Designing a minibinder for a HAD family phosphatase from Propionibacteriaceae

Target phosphatase: MIRTVVFDFGKVLASGEGVIEEAAALLGVPEQDYARVYWAGRTAYDAGCSDAEYWTPVLAALGKPTTPEMIDRLARLDARLWAVMRPTARELLRDVRAAGRTVAVLSNAPFSVDLAFADADYAPDADLWFVSASMGIVKPNPAIYTRVEEGTETAAGEIAFIDDSALNVSAALRAGWTAHLWSSDADSRAWLTQIGVLPRR

Starting binder: SEAEKKFKEHFEIFIEILKELAESMKEHEEMIKEFKEAIKDGDPDSEEELQELMPEYEEEFQEFFEALEFLYEMMIEMLKEIQ

Predicted complex (target, then binder):
């Protein structure tokens, strides 16, 4: 019986709308140029490097000032835009909890986004938040799945997981979790109903 | 059947990993070509940079191949159950 449902955050619960567009507009650069440098260093940011360590090379590559003020603006904007949960995803979290399951979030995300989660009105809709930067471990490293098992006090065979990354889903399956590749909020709900977490209609 | 549903789900994940691997290979192929041309022209900084990059690239490929191997083994077992 599934006791804990673990959700990825990015894409799975949040669309990330505007994360490229608004920052590129702020900087006055083409979106494609911003996107390239934005993603190039993202893994280190998710693993726990500082705002300055991540944003300084991004700004430098775009020929923009690398001031503490600009770094702080970008970190806050990026975190704010990522931390917008879709209403239908929020309702899904609430329904899973109402069905008697523990709800956890497992996100590859930087410290700035972790802080935004803590301040969000939806924070209480998950029982536990596992953020990669705060742990110093990123998906699909096997150690991160062990940390979630320990933190939720749930055996691997009692965990269901939804993530949009095939590598992260495969690693969860290897850890002994029940796992599903995300495609939409409606698909997530259908799958959780299929595996007996949510009631059938 | 339940085994057929699980096979299809694992196959979809397997296909998605192949797509991600192909994209990763395209991105790194261009970068590696640029470093090799610079090394051929006698730029010692490019050789050092490539040597530092290669372990990270190899580690990334290892993750893809381990995932594919695991899923293949799981799918083979599922085929035995469908039979």
């Amino acid at each position: 019986m599934i006791r804990t449902v673990v959700f990825d955050f990015g894409k799975v619960l949040a669309s990330g709308e505007g994360v490229i567009e608004e920052a590129a507009a702020l900087l006055g650069v083409p979106e494609q140029d911003y996107a390239r440098v934005y993603w190039a260093g993202r893994t280190a940011y998710d693993a726990g490097c500082s705002d300055a360590e991540y944003w300084t090379p991004v700004l430098a590559a775009l020929g923009k000032p690398t001031t503490p003020e600009m770094i702080d603006r970008l970190a806050r904007l990026d975190a704010r835009l990522w931390a917008v949960m879709r209403p239908t995803a929020r309702e899904l979290l609430r329904d899973v909890r109402a069905a008697g399951r523990t709800v956890a979030v497992l996100s590859n995300a930087p410290f700035s986004v972790d802080l935004a989660f803590a301040d969000a009105d939806y924070a209480p809709d998950a029982d536990l938040w596992f953020v990669s930067a705060s742990m110093g471990i990123v998906k699909p490293n096997p150690a991160i799945y062990t940390r979630v098992e320990e933190g939720t006090e749930t055996a691997a065979g009692e965990i269901a997981f939804i993530d949009d990354s095939a590598l992260n889903v495969s690693a969860a399956l290897r850890a002994g979790w029940t796992a599903h590749l995300w495609s939409s909020d409606a698909d997530s709900r259908a799958w959780l109903t299929q595996i007996g977490v949510l009631p059938r209609r | 059947s339940e085994a057929e549903k699980k096979f299809k789900e694992h196959f979809e994940i397997f296909i998605e990993i192949l797509k991600e691997l192909a994209e990763s290979m395209k991105e790194h192929e261009e970068m590696i070509k640029e470093f090799k041309e610079a090394i051929k022209d006698g730029d010692p900084d490019s050789e050092e940079e490539l040597q530092e990059l290669m372990p990270e690239y190899e580690e990334e490929f290892q993750e893809f191949f381990e995932a594919l191997e695991f899923l293949y083994e799981m799918m083979i077992e599922m085929l035995k159950e469908i039979q």

The site centres on a target helix carrying A166, L167, V169, S170, L173 and R174, flanked by a strand (A179 to L181) and by helical W191 and Q194. The binder's first helix lays H10 on target L173, I13 on A166 and V169, E16 on L181, and I17 on A166. Its second helix sets F64 against target L167 and F70 against L173 and R174.

All structures and binding effects here come from prediction, not laboratory measurement. Each variant is built on and compared with the incumbent, the best design so far. Mutations always refer to the binder.

Variant 1. Introducing I to W at position 13, E to Q at 20, F to Y at 70 and L to T at 71 sharply decreases predicted affinity. No reliable pose emerges. Tryptophan may be too bulky for the place I13 occupies against target A166 and V169, but four simultaneous mutations leave the cause open.

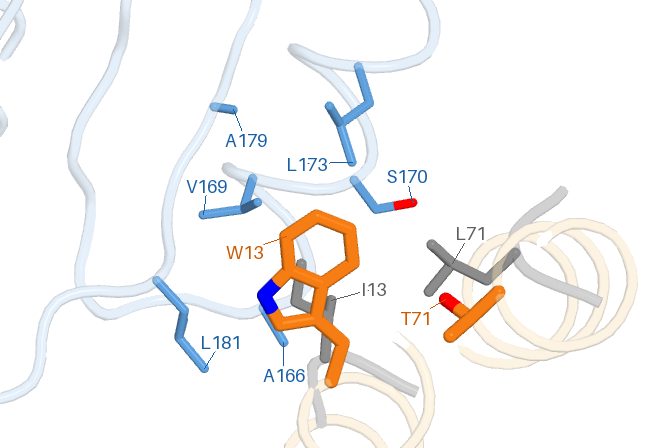
I to W at 13 and L to T at 71 near target A166, V169 and L173, with old side chains gray, new ones orange and target residues blue. In every panel, a dashed line is a polar contact in that particular model; the description keeps to bonds found in a majority of the models.

Variant 2. The variant with I to V at position 13, modelled with the target, is seemingly no different as a binder. Valine keeps the contacts with target A166 and V169, so a slightly smaller branched hydrophobe appears sufficient. The incumbent stays.

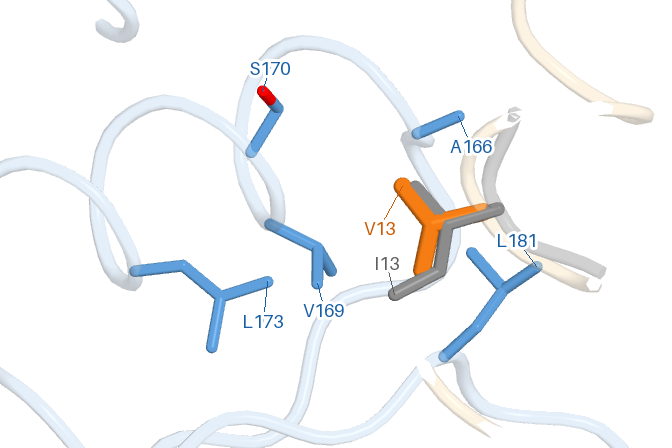
I to V at 13, with target A166 and V169.

Variant 3. Predicted affinity following I to N at position 13, E to G at 20, F to Y at 70 and L to F at 71 turns out far lower. The binder cannot be placed with confidence. Both I13 and F70 covered nonpolar target surface, which their more polar replacements may suit poorly.

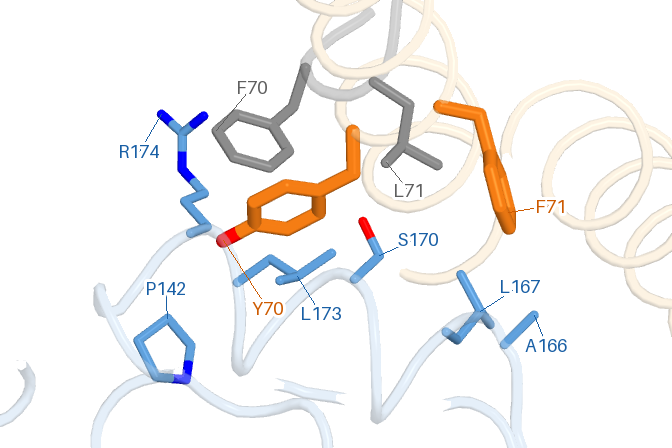
F to Y at 70 and L to F at 71, laid onto the incumbent's pose near target S170, L173 and R174.

Variant 4. Introducing E to N at position 9, E to Q at 20, L to D at 50 and E to Q at 63 increases predicted affinity. E9 only grazed target W191 and Q194, whereas N9 hydrogen-bonds to H180 and the backbone of A179. Binder K5 also settles against target Q194. Q20 and the loop residue D50 make no lasting contact, and Q63 remains marginal. The short amide at 9 is the likeliest contributor, though it is not isolated. All four mutations carry forward.

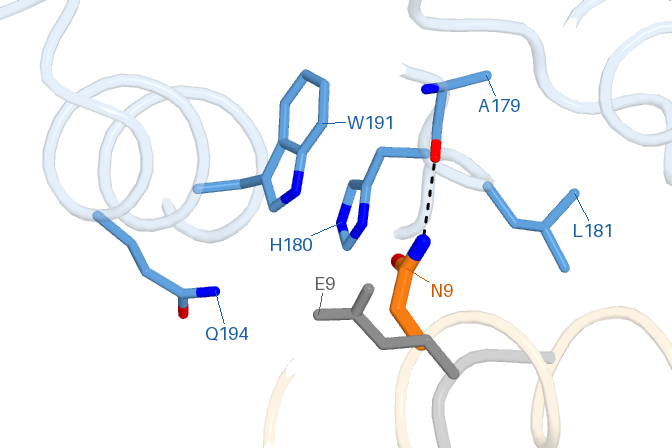
E to N at 9, with target A179, H180, W191 and Q194.

Variant 5. With I to N at position 17 and E to K at 29, the modelled binder seems about as strong as before. N17 keeps target A166 and exchanges contact with L167 for a hydrogen bond to S170, while binder I13 loses A166. Gains and losses may cancel, and position 29 is off the interface. Neither mutation is kept.

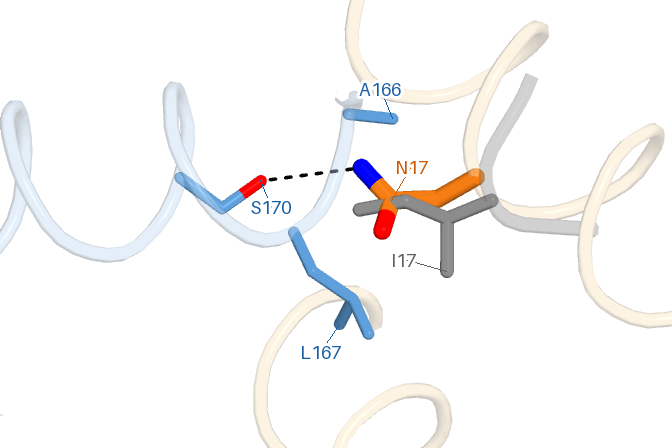
I to N at 17, with target A166, L167 and S170.

Variant 6. Computed affinity following I to V at position 17, A to F at 67, F to H at 70 and L to K at 71 is much lower. There is no trustworthy pose. Binder A67 and L71 lay at the margins of the target helix, near S170, where a large ring or a charge may not fit. Histidine at 70 also offers target L173 less nonpolar surface.

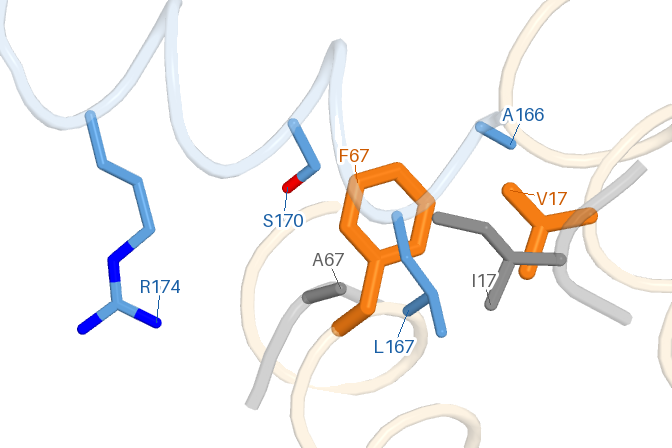
I to V at 17 and A to F at 67, with target A166, L167, S170 and R174.

Variant 7. Introducing K to F at position 5, E to K at 12, I to V at 13 and F to T at 64 decreases predicted affinity. F5 extends from target Q194 to W191 and I195, V13 adds S170, and K12 stays peripheral. However, the small T64 hardly reaches target L167, which phenylalanine covered. Since V13 was neutral alone, that lost cover is a reasonable suspect.

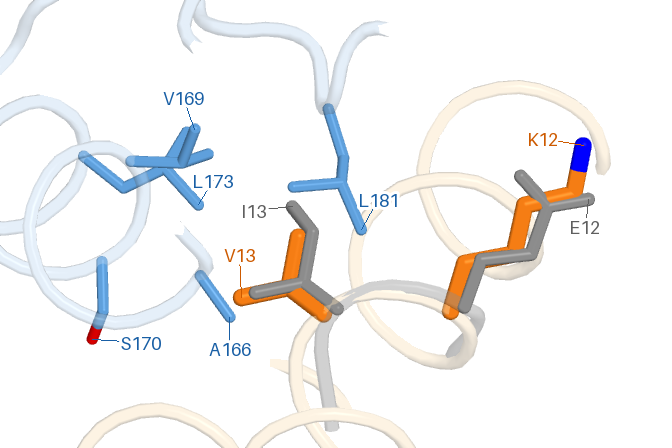
I to V at 13 and E to K at 12, with target A166, V169 and L181.

Variant 8. The modelled variant with N to E at position 9 and F to V at 11 is seemingly a weaker binder. The hydrogen bonds to target A179 and H180 disappear, and binder K5 leaves Q194. This supports a role for N9, although shrinking F11, which has no steady target contact, could also disturb the binder's fold.

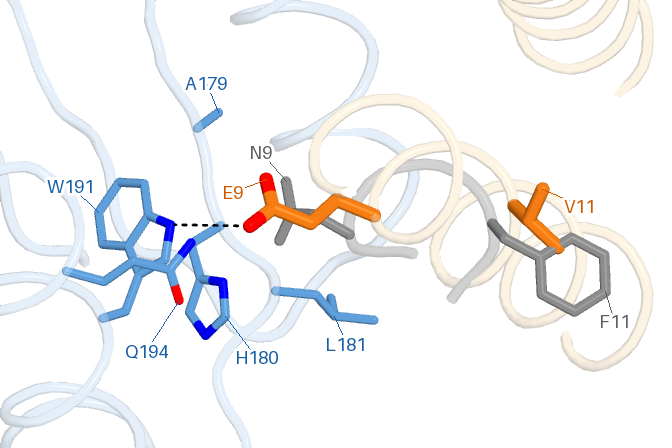
N to E at 9 and F to V at 11, with target A179, H180 and Q194.

Variant 9. Predicted affinity following I to W at position 17, E to D at 66, A to R at 67 and L to D at 71 turns out far lower. No dependable pose is found. W17 may crowd target A166 and L167, while R67 brings bulk and positive charge near target R174, with which E66 had a backbone hydrogen bond. The effects cannot be separated.

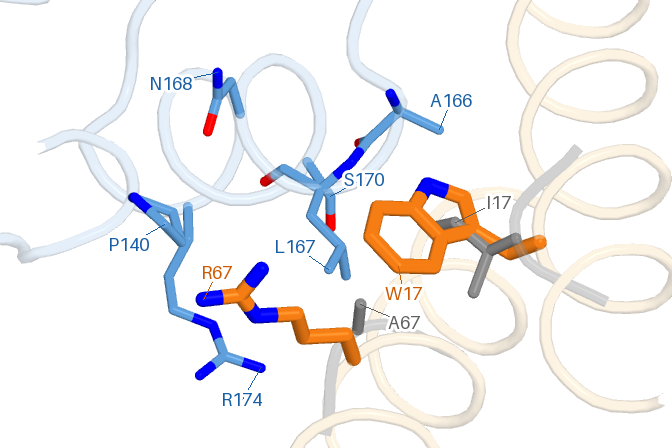
I to W at 17 and A to R at 67, laid onto the incumbent's pose near target A166, L167 and R174.

Variant 10. Introducing E to G at position 16 and I to T at 17 increases predicted affinity. Both smaller residues touch the target less: G16 only skims A166 and L181, and T17 skims A166. Binder I13 loses A166 too, but Q20 gains a hydrogen bond to that residue's backbone. Removing bulk may let the amide approach. This pair enters the incumbent.

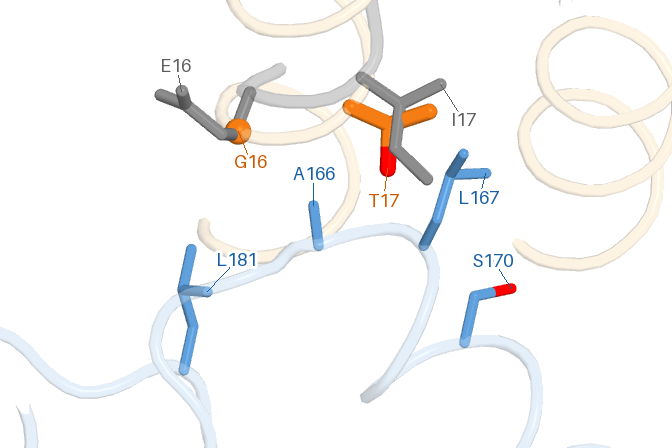
E to G at 16 and I to T at 17, with target A166, L167 and L181.

Variant 11. With T to N at position 17 and E to D at 69, the modelled binder appears far weaker. N17 rests on target A166 and hydrogen-bonds to its backbone and to S170, while position 69 has no steady contact before or after. The contacts do not explain the drop.

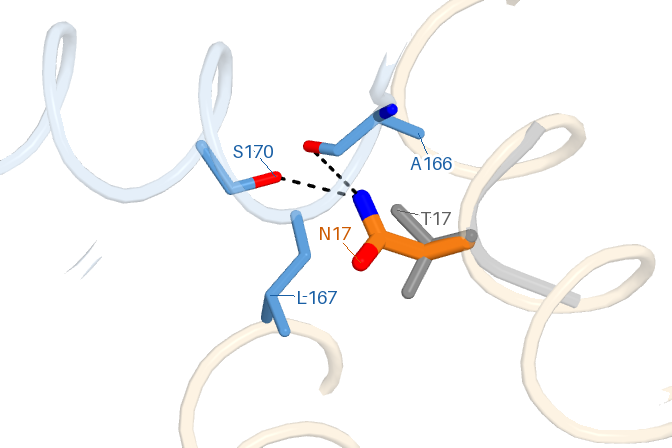
T to N at 17, with target A166, L167 and S170.

Variant 12. Predicted affinity following T to N at position 17 alone is essentially unchanged. N17 makes the same hydrogen bonds to target A166 and S170, perhaps only repaying the cost of shedding water. The previous loss therefore points to D69, alone or combined with N17, possibly because aspartate favors helices less than glutamate. T17 stays.

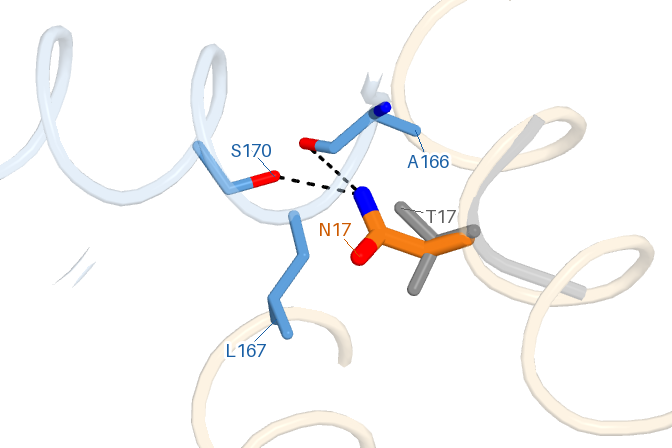
T to N at 17 as a single mutation, with target A166, L167 and S170.

Variant 13. Introducing K to E at position 8, K to E at 40, E to A at 48 and M to K at 74 leaves predicted affinity about the same. None of these positions holds a target contact. Binder E66 loses its backbone hydrogen bond with target R174 at no evident cost. The incumbent stands.

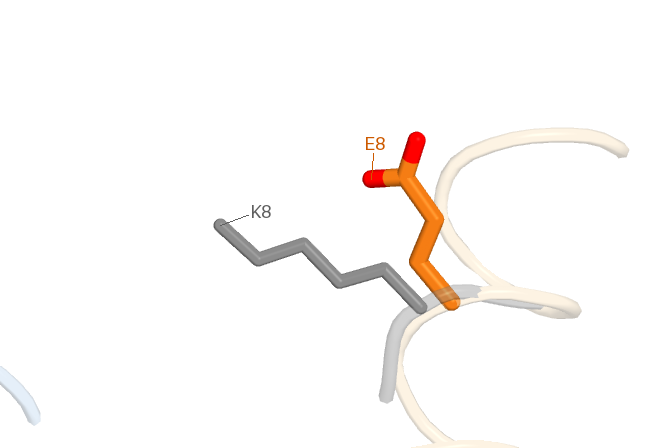
K to E at 8, with no target residue close enough to draw.

Variant 14. The modelled variant with T to A at position 17 and E to W at 66 is seemingly a much weaker binder. The pose shifts, with A17 against target A166 and W66 on N141 and P142 instead of bonding to R174. Binder I13 and Q20 gain contacts, but F64 leaves target L167 and F70 leaves L173. The new contacts apparently cannot replace that aromatic packing.

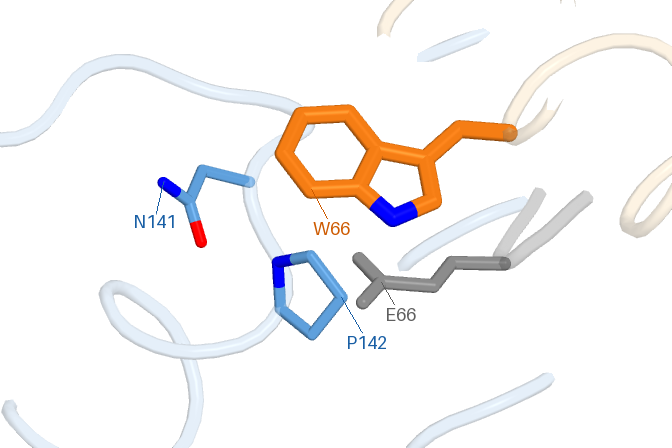
E to W at 66, with the old binder laid onto the new pose beside target N141 and P142.

Variant 15. Computed affinity following E to K at position 66 turns out lower. K66 has no lasting target contact, and the backbone hydrogen bond with target R174 is gone. Since variant 13 lost that bond harmlessly, placing a positive charge near the arginine is the more plausible cause.

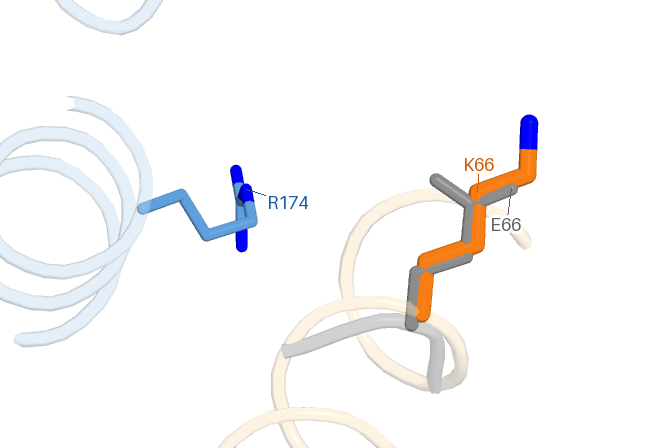
E to K at 66, with target R174.

Variant 16. Introducing H to Y at position 10 increases predicted affinity. Both rings lie on target L173, and the larger tyrosine probably covers the leucine better. The gain comes even though binder E66 loses its hydrogen bond with target R174. Y10 is carried forward.

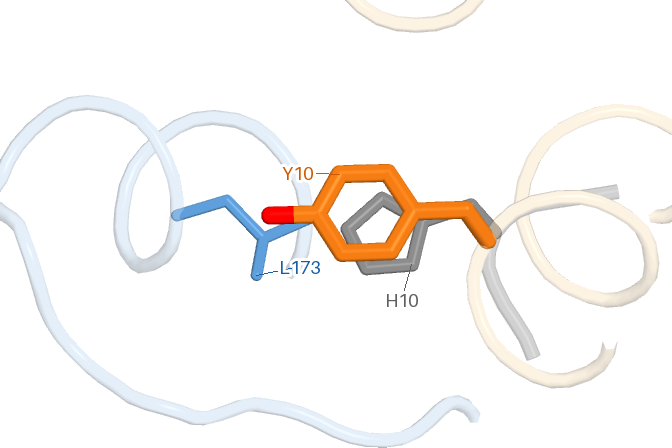
H to Y at 10, with target L173.

Variant 17. With I to L at position 13, E to Q at 34, F to I at 64 and F to L at 70, the modelled binder seems far weaker. It has no convincing pose. The mutations reshape the contact with target V169, remove the charge behind E34's salt bridge to target R36, and take the rings off L167, L173 and R174. Hydrophobicity alone seems insufficient, though no single mutation can be blamed.

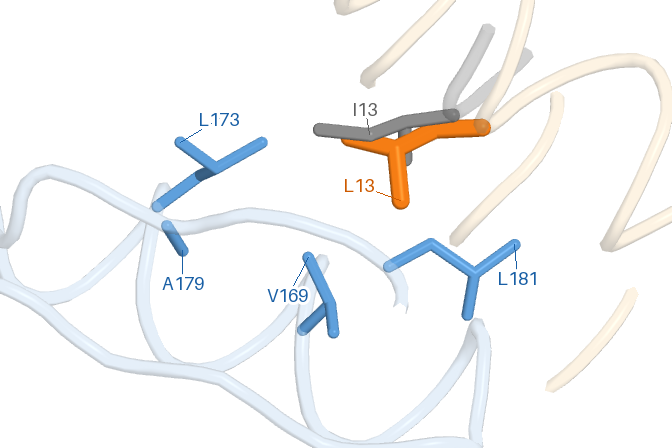
I to L at 13, with target V169, L173, A179 and L181.

The best design is variant 16, which combines N9, Y10, G16, T17, Q20, D50 and Q63. It has a confidently modelled interface and is predicted to bind far better than the start.

Final binder: SEAEKKFKNYFEIFIGTLKQLAESMKEHEEMIKEFKEAIKDGDPDSEEEDQELMPEYEEEFQQFFEALEFLYEMMIEMLKEIQ

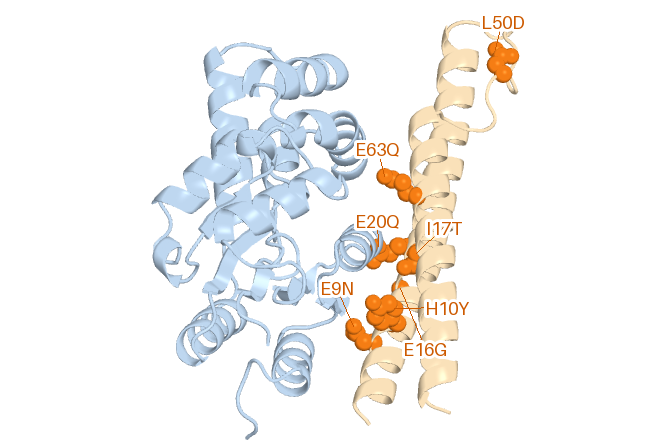
The final complex, with the target pale blue, the binder pale orange and side chains that differ from the start as orange spheres.

The predictions favor nonpolar cover for the target helix: tyrosine at binder position 10 on L173, a branched hydrophobe at 13 (isoleucine, or seemingly valine) on V169, and phenylalanines at 64 on L167 and at 70 on L173 and R174. Around this core they favor amides, with N9 bonding to target A179 and H180, and Q20 to the backbones of D164 and A166. Small residues at 16 and 17 suit the surface near target A166, and 17 accepts either threonine or asparagine. Binder K5, E34 and Q63 complete the rim against target Q194, R36 and L167.

The predictions disfavor lysine at binder position 66 and, by inference, aspartate at 69. On evidence from combined mutations only, they also caution against tryptophan at 13, 17 or 66, bulk at 67, and replacing F64, F70 or L71.